Q: The target is the pyocin activator protein PrtN: MNTAFLLMAKYNGTPIIPAQQVCDDFFPHLTLVKFLRKISDGQIPLPLVRIEASQKSAKGVHLQDLAEYLDARRSEAQREFQQMYG
The starting design is a 92-residue minibinder: MSREEMKEEVLKEVAGESEATKDLVRSAFEITKKANEPAGEYLEDLLDIMLNSKEQAQAIVPDEKELEETMKFFKENKDIIEKIIKKTKELE

In silico complex, binder last:
């Protein structure tokens, strides 16, 4: 099952998800401010994107970028598991 | 000192300030309680975002009118907010 496909189902086909919603759903241990700081520091490699073309548009996370992030976290965990126990 | 006691001490420091300033203190302590995050660091990061990163500020406050009002508030009250940050960090 493709992660992006599952996220599409979760978010009803909305490809850019508000940053607060991503934080609440996948980073519930962080405040939104801390989540955004970790993004700017490079610790969470999720680009912020405009929901509309306007420079005044709210910012969110693209569904595909979130899917790739989650897949990378899984891959990293599998490598660490195999190095330690494998 | 408990988080509630620290909040009350910080509120004393800003007793003569606007309700918006006091609400900032109250919300910072409430928001950071959930995540067990230091309120001083939260406020410092929030101030930096609101003054220096419209991109991240837009992610925090999606409504443009609310965003403009919020950024204006942080700019106009920068000195008081910095004093709040300093006091909060001293207590933590």
């Amino acid at each position: 099952m493709n992660t992006a496909f599952l996220l599409m189902a979760k978010y009803n086909g909305t490809p850019i998800i508000p940053a607060q919603q991503v934080c609440d759903d996948f980073f519930p241990h962080l405040t939104l401010v801390k989540f955004l700081r970790k993004i700017s520091d490079g610790q969470i490699p999720l680009p912020l994107v405009r929901i509309e073309a306007s420079q005044k548009s709210a910012k969110g996370v693209h569904l595909q970028d979130l899917a790739e992030y989650l897949d990378a976290r899984r891959s990293e965990a599998q490598r660490e598991f195999q190095q330690m126990y494998g | 000192m408990s988080r509630e006691e620290m909040k009350e001490e910080v509120l004393k420091e800003v007793a003569g300030e606007s309700e918006a300033t006091k609400d900032l203190v109250r919300s910072a302590f409430e928001i950071t309680k959930k995540a067990n995050e230091p309120a001083g660091e939260y406020l410092e990061d929030l101030l930096d975002i609101m003054l220096n990163s419209k991109e991240q500020a837009q992610a925090i406050v999606p409504d443009e009118k609310e965003l403009e009002e919020t950024m204006k508030f942080f700019k106009e009250n920068k000195d008081i907010i910095e004093k709040i940050i300093k006091k909060t960090k001293e207590l933590e």
How does it sit?

A: All structures and binding effects here are predictions, not measurements. The binder's third and fourth helices lie against a target helix bearing V33, K34, L36 and R37. Binder Y42, L46, A59 and I60 supply nonpolar contact, while E41 and D45 pair with target K34 and R37. Each trial mutates the best binder so far, called the parent.

Q: What does A59I do in the fourth helix?

A: It is expected to enhance affinity, and becomes the parent. Alanine reaches only target L36, whereas isoleucine also meets L32 and K59, probably filling spare room in a nonpolar patch.

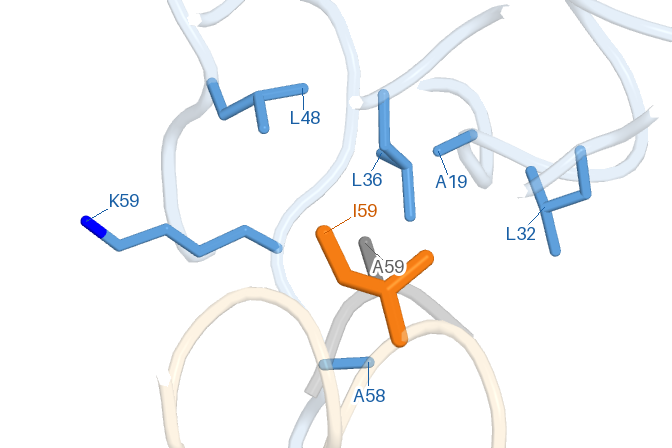
A59I near target L32, L36 and K59, with the old side chain gray, the new one orange and target residues blue. Dashes in these pictures mark polar contacts in a single prediction; the text counts only contacts that most of the models share.

Q: And T32R, in the second helix?

A: Predicted affinity is far lower, so the parent stays. Threonine grazes target T31, arginine finds no steady partner, and binder E37 stops resting against T31. These small changes don't explain so large a drop.

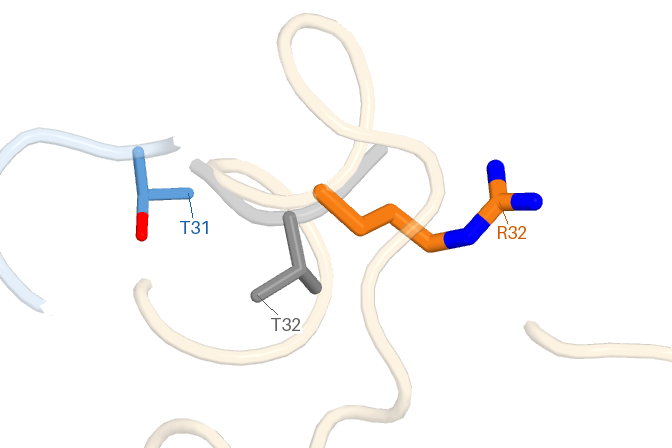
T32R beside target T31.

Q: What about E55D, in the fourth helix?

A: Predicted affinity is higher, and the mutation is kept. Glutamate forms a salt bridge with target K59; aspartate retains it and adds one to R50. The shorter side chain seems to position its charge to serve both.

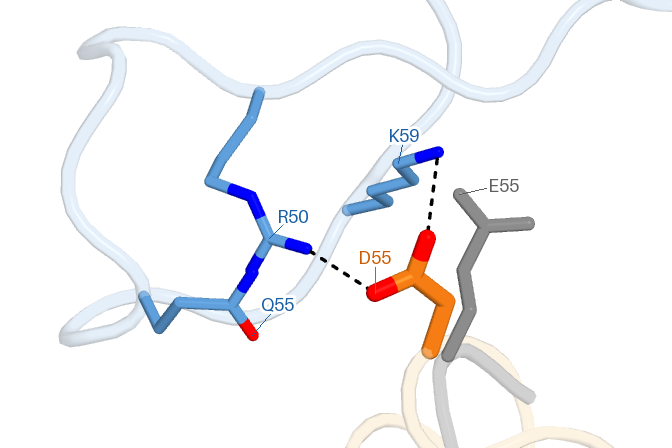
E55D with target R50, Q55 and K59.

Q: How does the loop mutation E37Q fare?

A: It is expected to reduce affinity and is set aside. Glutamine still hydrogen-bonds to target T31 and touches K34, but lies less snugly against T31. Losing a negative charge near that lysine may contribute.

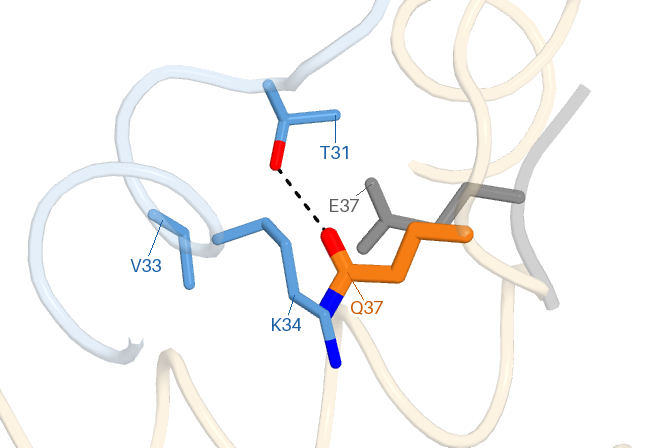
E37Q with target T31, V33 and K34.

Q: What happens with I49M, in the third helix?

A: This mutation is expected to enhance affinity and carries forward. Isoleucine only brushes target V33, while methionine lies across V33, L36 and R37. Its longer, flexible side chain apparently spans the gap, outweighing binder Q56's lost contacts with target L36.

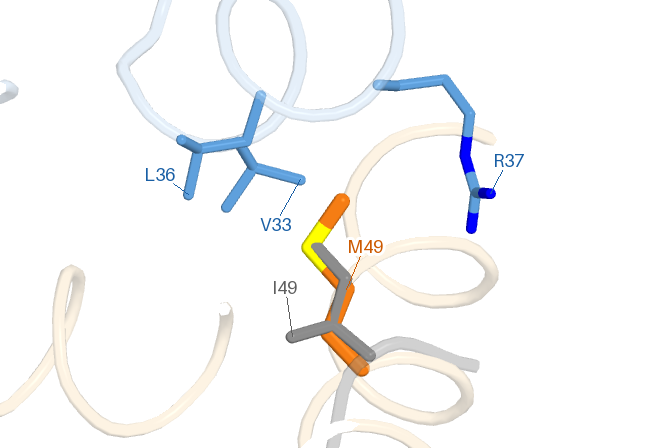
I49M facing target V33, L36 and R37.

Q: And I59F, back in the fourth helix?

A: Predicted affinity falls sharply, so isoleucine stays. The ring keeps target A19, L36 and K59 and reaches L48 and G60, but gives up L32. Binder D55 also loses its salt bridge to target K59. The site probably has room for more than alanine, yet suits a rigid ring poorly.

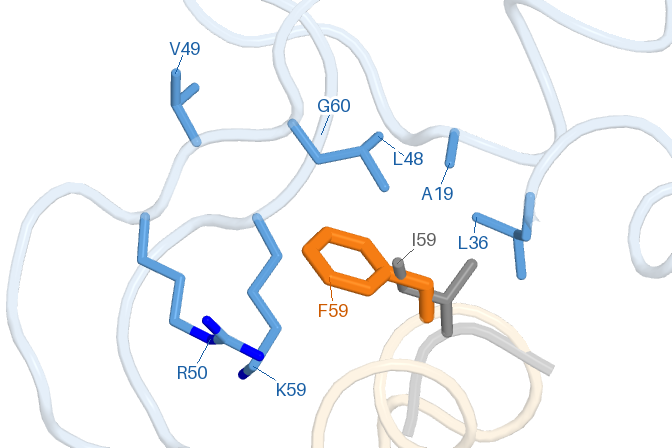
I59F among target A19, L36, L48, K59 and G60.

Q: What comes of M49Y, Q58E, I59D and E82R together?

A: They are expected to reduce affinity greatly, and none is kept. No reliable binding arrangement emerges. In the parent, M49 and I59 cover the patch around target L36, Q58 hydrogen-bonds to target R50 and nearby backbone, and E82 has no steady partner. Burying aspartate in that patch is plausibly costly, but the trial isolates no cause.

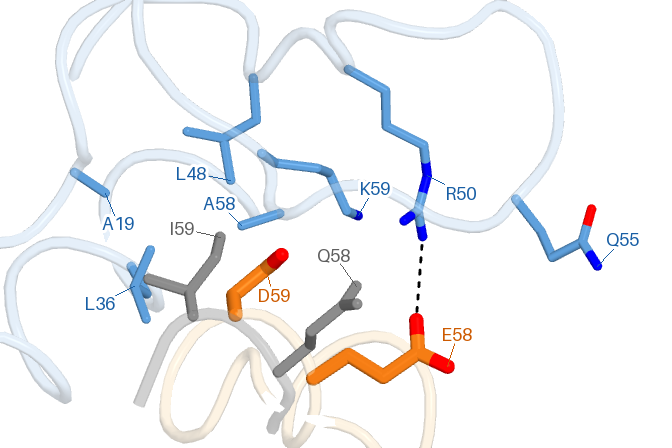
I59D and Q58E near target L36, R50, Q55 and K59.

Q: What about combining I31K, A35Q, E37Q and K54F?

A: Predicted affinity is higher, making this the new parent. In the binder's loop, Q35 hydrogen-bonds to the backbone of target P28 and lies along H29, L30 and T31, which alanine only skimmed. Binder F54 meets target Q55, where lysine had no steady contact. Binder K31 and Q37 engage target T31 less than their predecessors. No single mutation can take credit, and E37Q alone was unfavorable, so the others may compensate for it.

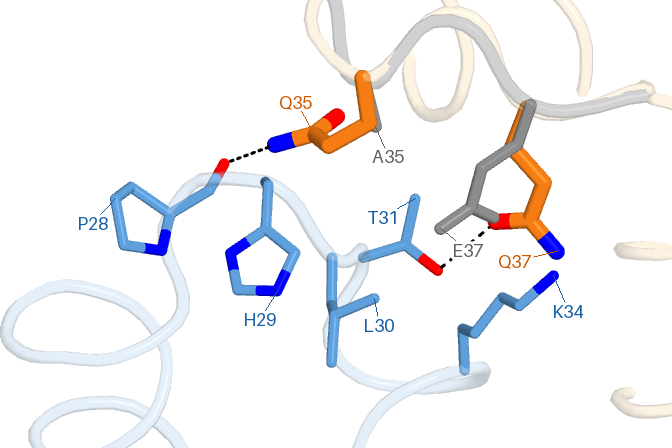
E37Q and A35Q along target P28, H29, L30, T31 and K34.

Q: And K31N, Q37K, D45S and I60E as a set?

A: Predicted affinity is much lower, and the parent stands. The variant has no dependable placement on the target. It removes the acid pairing with target R37, adds a positive charge near K34, and charges a position that covered V33 and L36. Any of these could matter, whereas binder position 31 had little contact to lose.

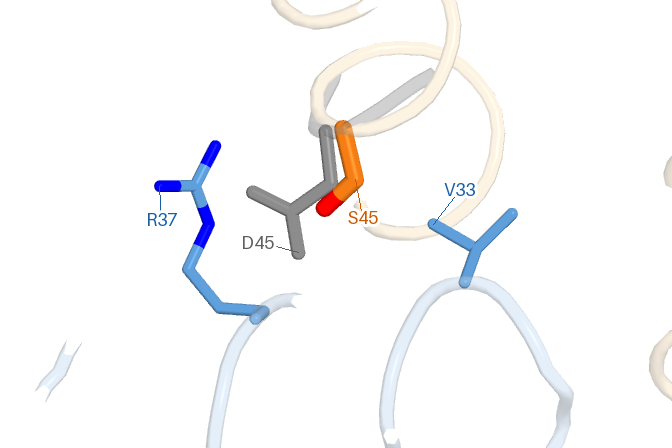
D45S near target V33 and R37, with the variant overlaid on the parent's pose.

Q: What does Q35K do in the loop?

A: Predicted affinity is about the same, so glutamine remains. Lysine preserves the hydrogen bond to target P28's backbone and the contact with T31, but leaves H29 and L30. Binder N36 gains a backbone hydrogen bond with target H29, perhaps offsetting that loss.

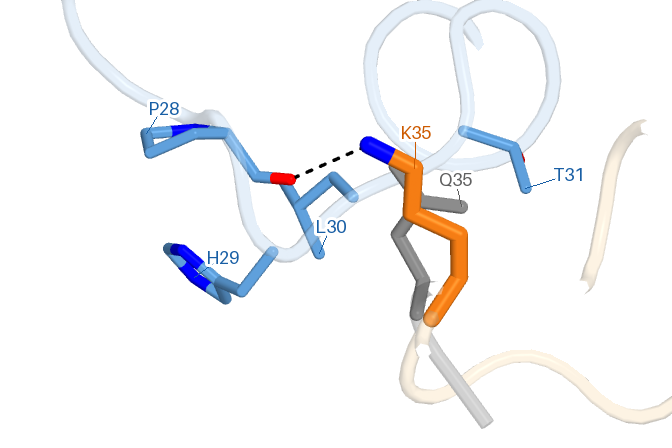
Q35K beside target P28, H29, L30 and T31.

Q: How about D48L, in the third helix?

A: It is expected to leave affinity essentially unchanged and is not adopted. Aspartate's salt bridge to target R37 gives way to a glancing leucine contact. That bridge may be dispensable because binder D45 still pairs with the arginine.

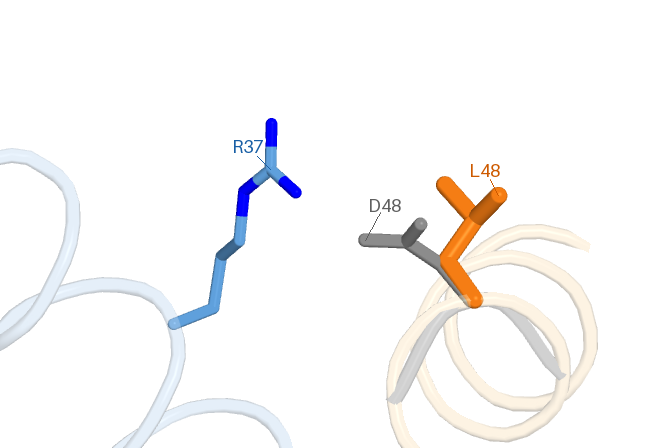
D48L next to target R37.

Q: What does K31N do alone, in the second helix?

A: Predicted affinity holds steady, and the parent is retained. Both side chains merely graze target T31. This suggests K31N was not the main cause of the drop when it appeared in combination.

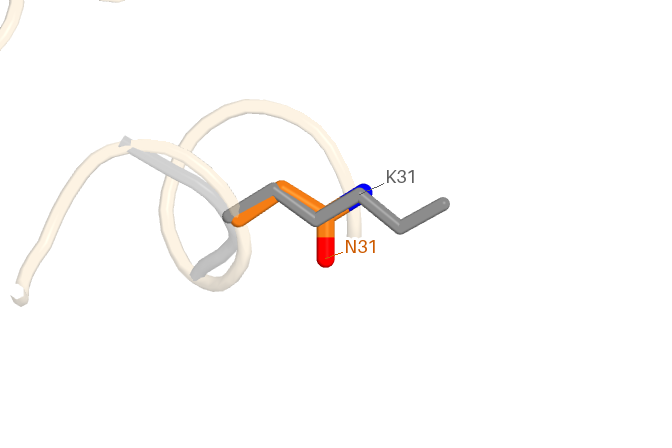
K31N, with no target residue close enough to be drawn.

Q: And Q56L, in the fourth helix?

A: Little change in affinity is expected, so glutamine stays. It lightly touches target L36 and S40, while leucine settles against L36. The extra nonpolar contact may add little because binder M49, I59 and I60 already surround that residue.

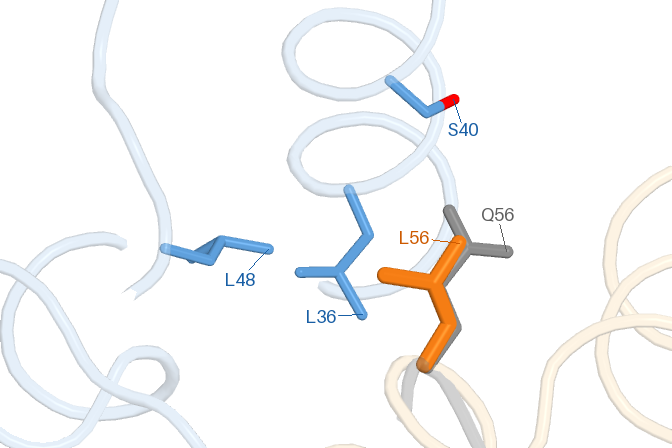
Q56L with target L36, S40 and L48.

Q: What follows from D45N, D55L, Q56R and I60Y together?

A: The set is expected to reduce affinity sharply and is dropped. Its position on the target is uncertain. It removes acids that paired with target R37, R50 and K59, adds positive charge near a basic surface, and puts a ring where isoleucine met V33 and L36. Lost charge pairing and crowding are both plausible, but cannot be separated.

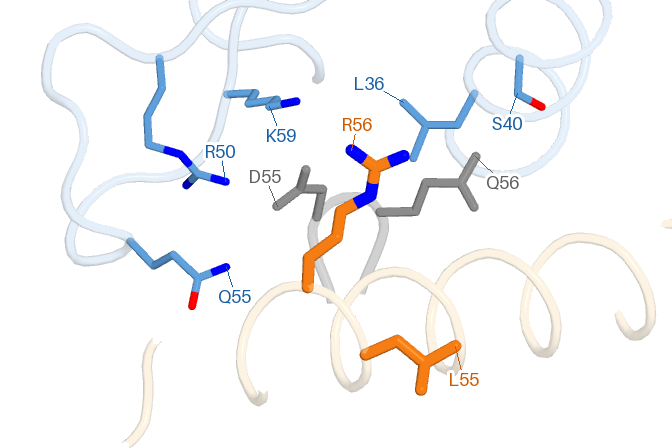
D55L and Q56R near target L36, S40, R50 and K59, with the variant overlaid on the parent's pose.

Q: What about K31S, in the second helix?

A: Predicted affinity barely moves, leaving the parent in place. Serine, like lysine and asparagine, only skims target T31, so this position seems tolerant of different polar side chains.

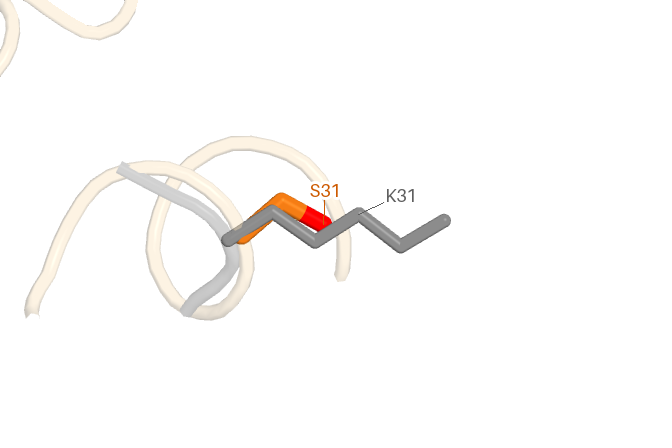
K31S, with no target residue near enough to be shown.

Q: And Y42S, in the third helix?

A: Predicted affinity is far lower, so tyrosine stays. Its ring rests against target T31 and V33, and with serine no trustworthy complex is predicted. The ring probably anchors the interface, though it may also support the binder's fold.

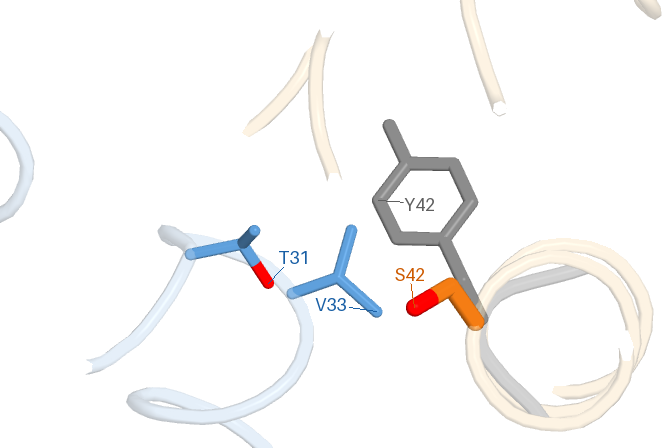
Y42S facing target T31 and V33.

Q: Which design is best overall?

A: The one carrying I31K, A35Q, E37Q, I49M, K54F, E55D and A59I. Its predicted affinity is far higher than the starting design's, and its interface is modelled with confidence.
Its sequence is: MSREEMKEEVLKEVAGESEATKDLVRSAFEKTKKQNQPAGEYLEDLLDMMLNSFDQAQIIVPDEKELEETMKFFKENKDIIEKIIKKTKELE

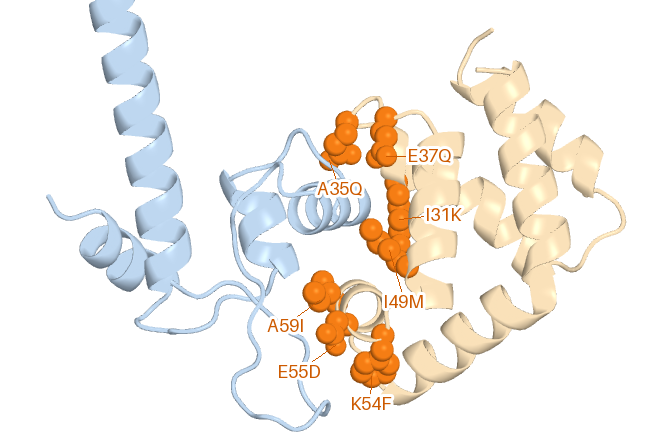
The final complex, with the target pale blue, the binder pale orange and side chains that differ from the start as orange spheres.

Q: What does this target want from a binder?

A: The predictions favor well-fitted nonpolar cover for target L32, V33 and L36: flexible methionine at binder position 49 and isoleucine at 59, alongside I60 and the ring of Y42. Around that patch they favor acids facing the target's basic residues, especially binder D55 between target R50 and K59. Binder E41 and D45 pair with target K34 and R37, though neither is tested alone. Binder Q35 and Q58 add hydrogen bonds to the target's loops, while positions 31, 48 and 56 tolerate the single mutations tried.

They disfavor serine at binder position 42, phenylalanine at 59, arginine at 32 and E37Q by itself. Less certainly, since the evidence comes from combinations, they argue against putting charges into the nonpolar patch or stripping away the acids at 45 and 55.